Side-chain changes in a minibinder against a Paenibacillaceae SDR family oxidoreductase

The starting design was a 64-residue minibinder, modelled with its first two helices and their connecting loop against an SDR family NAD(P)-dependent oxidoreductase from Paenibacillaceae.

Target sequence, possibly a single domain: MRKTVLITGVSGGIGKELADRFAKGGHNIVLVARSESKTIELAQEYRKKYGIQATVIAKDVAATGVPEEIYTELKEKGISVDYLVNNAGFGLFGTF

Starting design: SPSPKERAKLFIDNLRSQLEATEGPVPAEPLYDFLEALAKKLDDPEIKEKAKKTMDVIAKKAEN

The two are predicted to dock like this:
Amino acid sequence: MRKTVLITGVSGGIGKELADRFAKGGHNIVLVARSESKTIELAQEYRKKYGIQATVIAKDVAATGVPEEIYTELKEKGISVDYLVNNAGFGLFGTF
Amino acid sequence: SPSPKERAKLFIDNLRSQLEATEGPVPAEPLYDFLEALAKKLDDPEIKEKAKKTMDVIAKKAEN
């Protein structure tokens, strides 16, 4: 029953505020951002505070081949994404 | 670099465009909460208008 959202650009600012609302709402979250350490800290906060699954993908979504790498990693982990929010600009647009 | 209000306007416009292009249902409640909080925090008429337009798009998708 719990839905999974993938959000890019979540290391801070408005993107983090949006991610907070999804986490508070009980969504499992795939966090995509360049900064591995900041993103790991955010994932740990969400797991502790909201008891959700938080997955970290520390990649630059704008870099060539990265959207395909993300798809492959999620498939390998058995993670289905229900909603996509592209806050980091161009990358994972369209149907998932 | 854009001001916080300018970044919010761009973010909301981009979110609305993404929602308009998305087929199927969207997660209305967290998006409403986010838009309301952002519009209240920044207290800017243009941000409030863009948030309202975006909430209208969300509402239309929730009907399906």

In binder helix 1, Phe11 rested on the target's Ile14, Leu18 and Asn87, while Asn14 and Gln18 hydrogen-bonded to the backbone of target Asn86. Pro27, in the binder's loop, lay against target Phe22 and Tyr83. Binder helix 2 followed the target helix running from Ile14 to Phe22, with Phe34 against its side and Lys41 in a salt bridge to its Glu17. All structures and changes in binding described here were computed, and none was confirmed by measurement.

1. The first candidate had tyrosine in place of both Pro30 and Asp33, in helix 2. Pro30 had touched target Arg21, Phe22 and His27, and Asp33 had touched Arg21. Together the changes reduced predicted binding, and the starting design was kept. No reliable pose emerged, possibly because two large rings crowded this end of the helix.

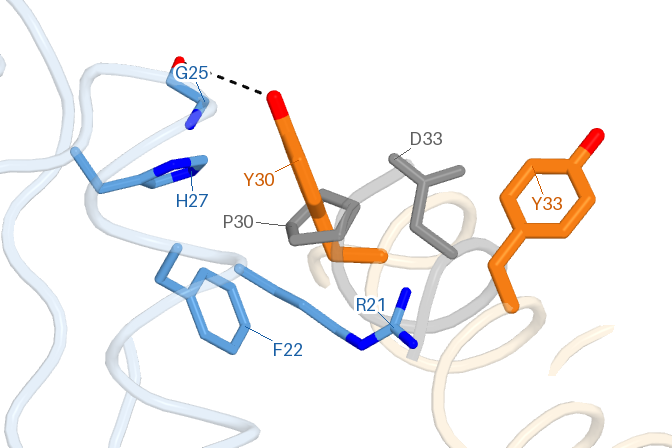
Tyrosines in place of Pro30 and Asp33 near target Arg21, Phe22 and His27, with old side chains gray, new ones orange and target residues blue. Each close-up shows one of several predicted models, with close polar atoms joined by dashes; a bond that most other predictions lack is treated as absent in the text.

2. Asparagine was tried in place of Gln18, which had hydrogen-bonded to the backbone of target Asn86. Modelled engagement likely remained steady, and the change was not adopted. The shorter amide lost that bond and lay against target Leu92 and Phe93, while binder Arg7, Leu10 and Phe11 picked up target Phe90. The new packing may have offset the loss.

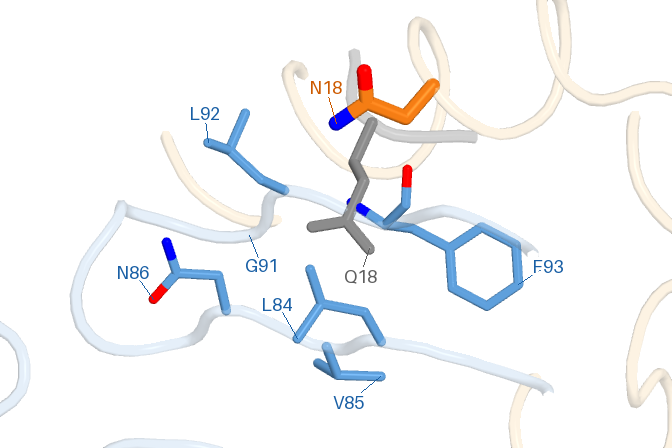
Asparagine in place of Gln18, with target Asn86, Leu92 and Phe93.

3. This candidate had methionine in place of Phe11 and serine in place of Leu38. Phe11 had packed against target Ile14, Leu18 and Asn87, whereas Leu38, in helix 2, only grazed Glu17. The predicted interaction lost strength against the starting design, which stayed. The pose was uncertain; losing an aromatic ring and a nonpolar helix residue could each have contributed.

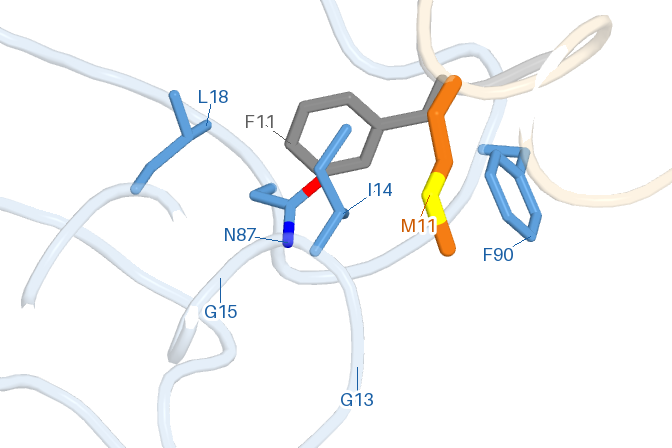
Methionine in place of Phe11, with target Ile14, Leu18 and Asn87.

4. Threonine went in place of Gln18, the partner of the target's Asn86 backbone, and leucine in place of Pro25, a loop residue at the fringe of target Tyr83. The pair lowered predicted binding and was dropped. No dependable pose was found. Threonine may suit the helix poorly, or the loop may have needed proline's stiffness.

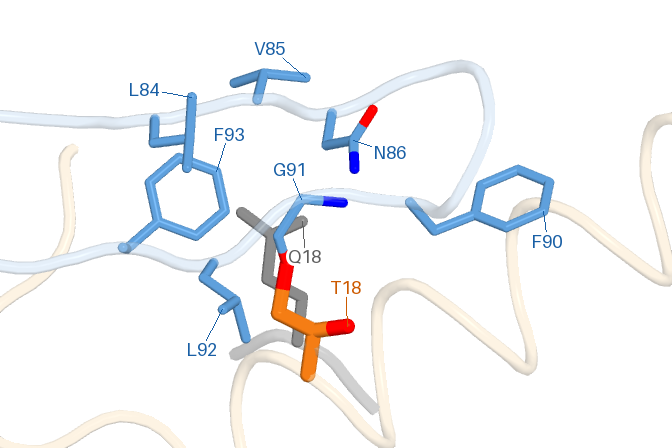
Threonine in place of Gln18, with target Leu84, Val85 and Asn86.

5. Arginine was placed at Lys41, which had formed the salt bridge with target Glu17. Modelled engagement likely intensified, and this became the best design so far. The salt bridge persisted. Arginine's longer reach and its ability to offer a carboxylate two hydrogen bonds probably made it the better partner.

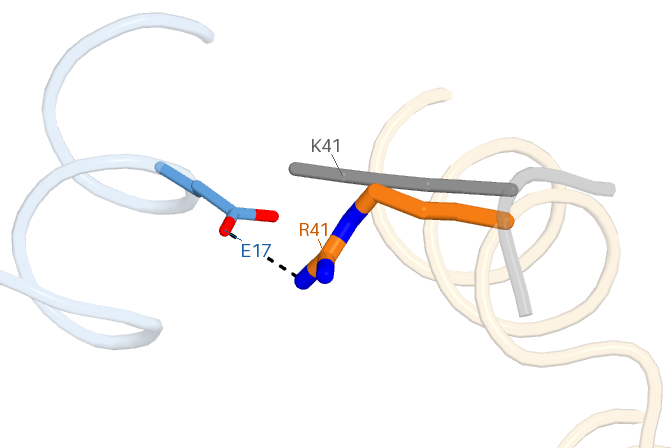
Arginine in place of Lys41, with target Glu17.

6. This candidate had methionine in place of Leu31, which had rested on target Phe22, and tyrosine in place of Arg41, the partner of target Glu17. The predicted interaction was far weaker than that of the best design so far, and neither change was kept. No reliable pose was obtained. Tyrosine cannot supply a positive charge, a plausible cause, although methionine's share was unknown.

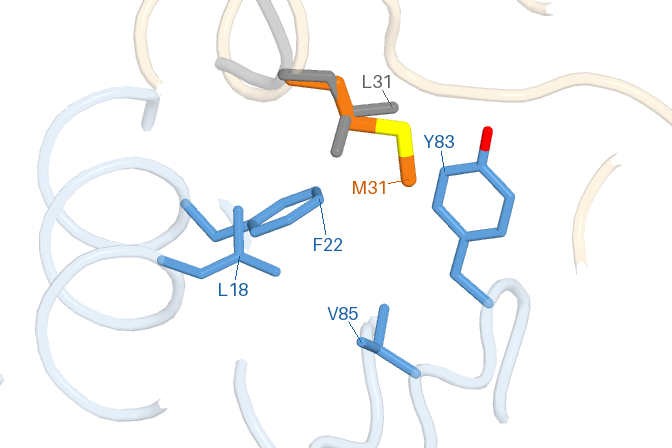
Methionine in place of Leu31, with target Leu18, Phe22 and Tyr83.

7. Leucine was tried in place of Phe11, with lysine back in place of Arg41. Phe11 had covered target Ile14, Gly15, Leu18 and Asn87, and Arg41 had paired with Glu17. The changes cut predicted binding sharply and were discarded. The pose was again uncertain. The starting design, also with Lys41, had trailed by less, which suggested that leucine filled the ring's space poorly.

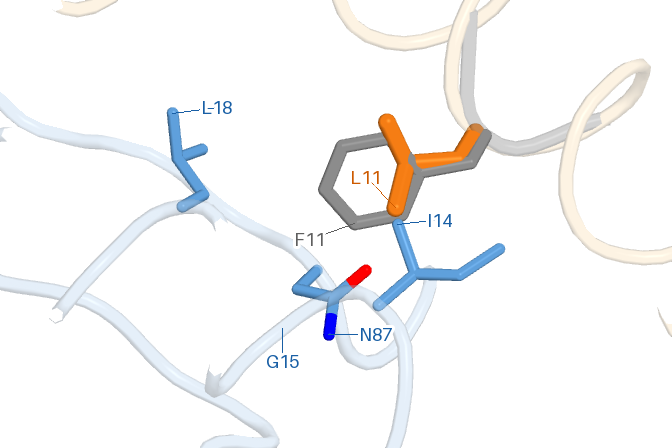
Leucine in place of Phe11, laid onto the earlier design's pose, with target Ile14, Gly15, Leu18 and Asn87.

8. Glutamine went in place of Pro27, the loop residue lying on target Phe22 and Tyr83. Modelled engagement likely faded, so proline stayed. Gln27 touched and hydrogen-bonded to target His27 but left both of its predecessor's partners. An exposed polar bond was apparently a poor exchange for packing on two aromatic rings.

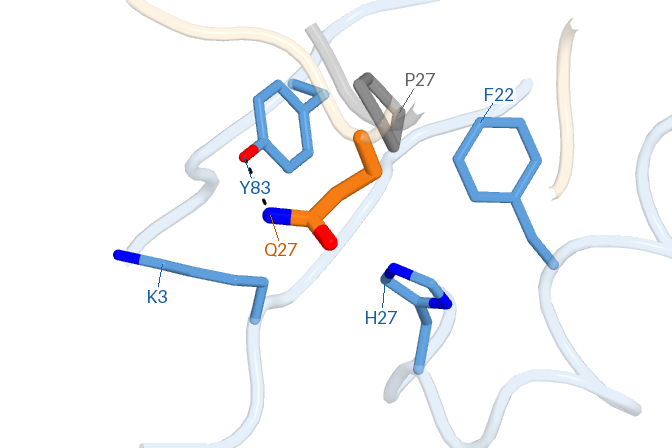
Glutamine in place of Pro27, with target Phe22, His27 and Tyr83.

9. This candidate had isoleucine in place of Arg7, in helix 1, and valine in place of Leu38. Both old residues had brushed target Ile14, and Leu38 also Glu17. The predicted interaction lost strength against the best design so far, which was retained. Ile7 remained marginal and Val38 packed against target Ile14, so the contacts did not explain the decline. Both β-branched residues may have strained their helices.

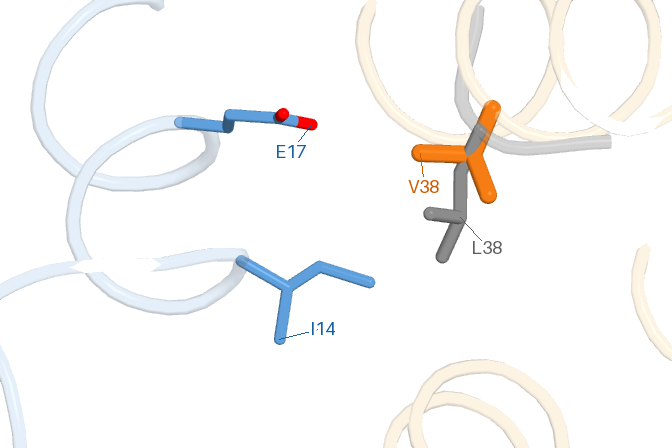
Valine in place of Leu38, with target Ile14 and Glu17.

10. Serine was tried in place of Asp33, by then only skimming target Arg21, and valine in place of Ile58, a helix 3 residue without stable target contact. The pair boosted predicted binding, and both were carried forward. Ser33 hydrogen-bonded to target Arg21, while Val58 stayed off the interface. The small hydroxyl may have met the arginine better than the carboxylate had, but its effect was not isolated.

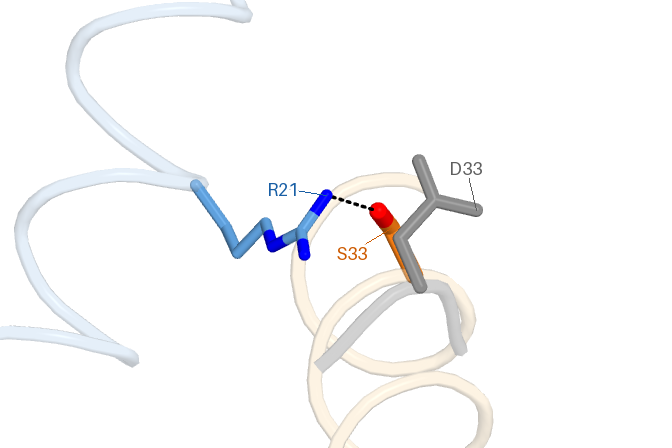
Serine in place of Asp33, with target Arg21.

11. Serine went in place of Pro27, which still lay on target Phe22 and Tyr83. Modelled engagement likely weakened, and the change was rejected. Ser27 touched target His27 and Tyr83 and hydrogen-bonded to the histidine, but lost Phe22. Glutamine had done much the same, suggesting that proline's packing on Phe22, or its rigidity, was worth more than this bond.

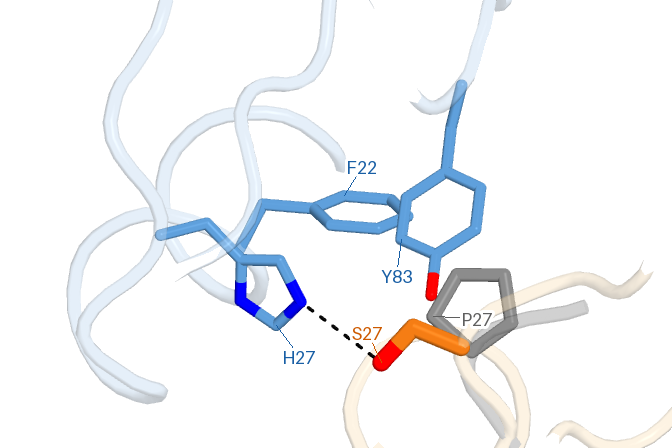
Serine in place of Pro27, with target Phe22, His27 and Tyr83.

12. This candidate had glutamate in place of Arg7, at the edge of target Ile14, and leucine in place of Phe34, which had contacted target Ile14, Glu17, Leu18 and Arg21. The predicted interaction gained strength, making this the best design so far. Leu34 kept all four partners. Binder Glu7 and Leu38 settled on target Ile14 and binder Asn14 on Phe90, while Phe11 lost target Gly15 and Pro30 lost His27. The smaller leucine may have let the helices seat differently, though glutamate could equally have mattered.

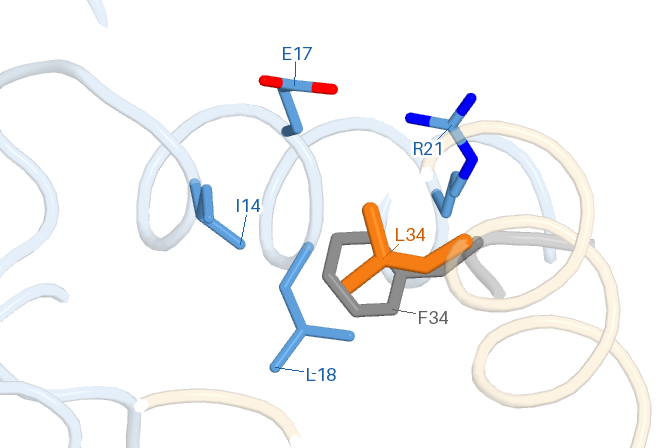
Leucine in place of Phe34, with target Ile14, Glu17, Leu18 and Arg21.

13. Isoleucine was tried in place of Leu15, a helix 1 residue with no lasting target contact, and arginine in place of Pro30, which had rested on target Arg21 and Phe22. The changes greatly reduced predicted binding and were dropped. No trustworthy pose resulted. Arg30 may have been repelled by target Arg21, or Ile15 may have disturbed the binder's fold.

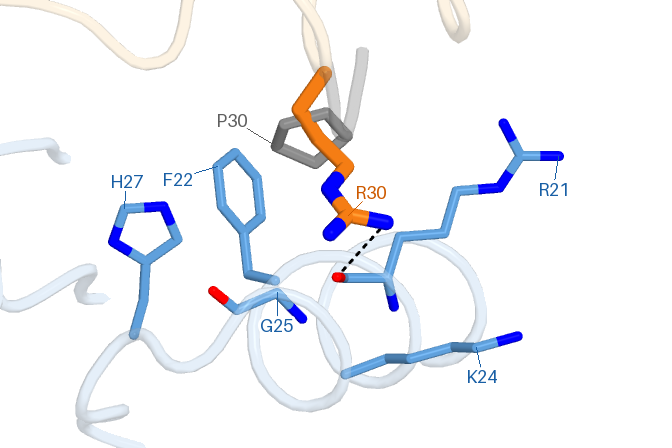
Arginine in place of Pro30, with target Arg21, Phe22, Lys24 and His27.

14. Methionine went in place of Val26, a loop residue that scarcely reached target Tyr83, and isoleucine in place of Leu31, which had touched target Phe22. Modelled engagement likely intensified, and both changes entered the best design so far. Met26 packed against target Tyr83, while Ile31 left Phe22 and only grazed Leu18. Binder Phe11 regained target Gly15, and Pro27 added His27. Methionine's longer reach was a plausible benefit, though it was not tested alone.

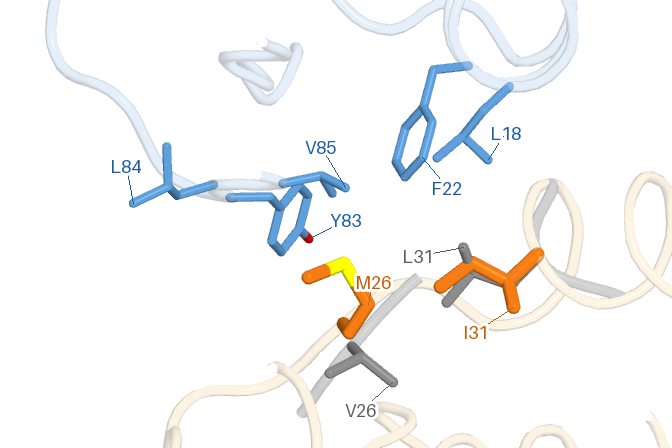
Methionine in place of Val26 and isoleucine in place of Leu31, with target Leu18, Phe22 and Tyr83.

15. Valine was tried in place of Phe11, which now spanned target Ile14, Gly15, Leu18, Asn87 and Phe90. The predicted interaction lost strength against the best design so far, so phenylalanine stayed. Val11 reached only target Ile14, although binder Leu10 picked up Phe90. Valine was probably too small to bridge the target's helix and the loop opposite.

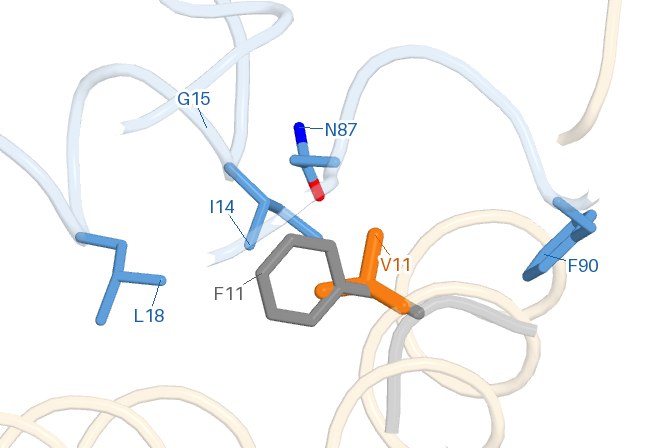
Valine in place of Phe11, with target Ile14, Gly15, Leu18, Asn87 and Phe90.

16. This candidate had tryptophan in place of Pro2, near the binder's N-terminus and without steady target contact, and tyrosine in place of Arg41, the partner of target Glu17. The pair lowered predicted binding severely and was not kept. Neither new residue held a target contact, and Phe11 lost target Gly15. Both candidates with Tyr41 had now fared badly, pointing to the missing salt bridge.

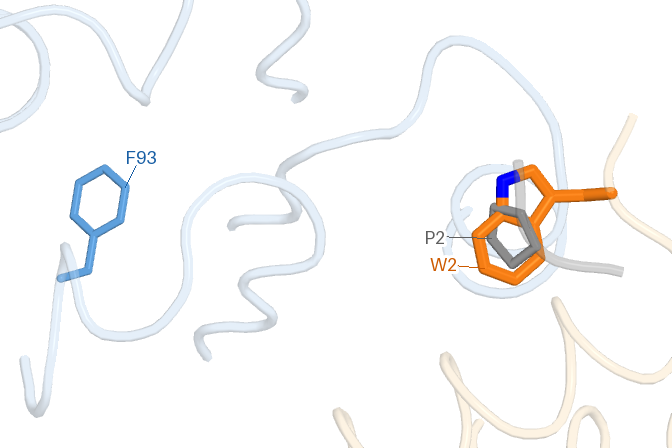
Tryptophan in place of Pro2, with target Phe93.

17. Glutamate went in place of Pro30, which had touched target Arg21 and Phe22, and histidine in place of Leu34, which had touched target Ile14, Glu17, Leu18 and Arg21. Modelled engagement likely faded greatly, and both were rejected. Each kept its partners and added hydrogen bonds, Glu30 to target His27 and His34 to target Arg21 and the Ile14 backbone. However, binder Phe11, Met26 and Pro27 lost target Gly15, Tyr83 and His27, respectively. Burying polar groups against a largely nonpolar surface probably cost more than the bonds returned.

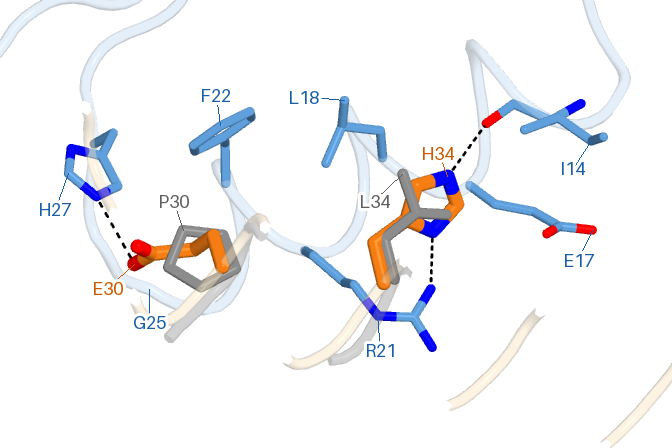
Histidine in place of Leu34 and glutamate in place of Pro30, with target Ile14, Leu18, Arg21, Phe22 and His27.

The best design overall was candidate 14, which differed from the start by Glu7, Met26, Ile31, Ser33, Leu34, Arg41 and Val58. Its interface was modelled with confidence, and its predicted binding was far stronger than that of the starting design.

Final sequence: SPSPKEEAKLFIDNLRSQLEATEGPMPAEPIYSLLEALAKRLDDPEIKEKAKKTMDVVAKKAEN

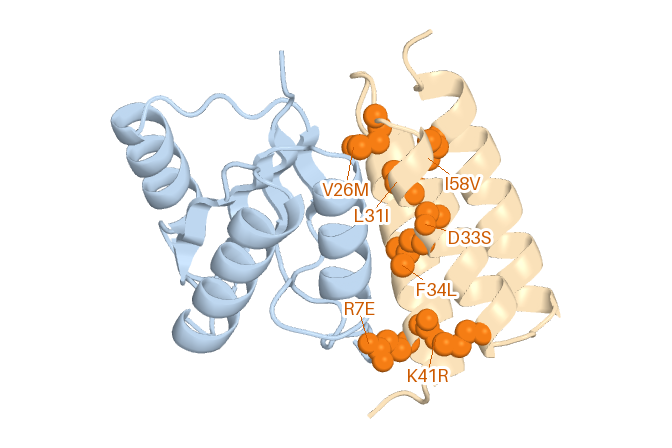
The final complex, with the target pale blue, the binder pale orange and side chains that differ from the start as orange spheres.

The predictions favored a nonpolar center, with the binder's aromatic Phe11 spanning target Ile14, Leu18 and Phe90, and Leu34 against the same target helix. They favored compact prolines at binder positions 27 and 30, beside target Phe22, and were compatible with a long nonpolar side chain at 26 reaching Tyr83. At the edges they preferred arginine at 41 for target Glu17. Serine at 33, bonded to target Arg21, arrived with another change and was less firmly supported. Binder position 18 accepted either amide, with glutamine reaching the target's Asn86 backbone.

The predictions disfavored smaller side chains at binder position 11, polar replacements for Pro27 and loss of the positive charge at 41. Candidates with bulky or charged residues at 30, or histidine at 34, also fared poorly, though always alongside a second change. New hydrogen bonds did not improve predicted binding when they came at the expense of nonpolar packing.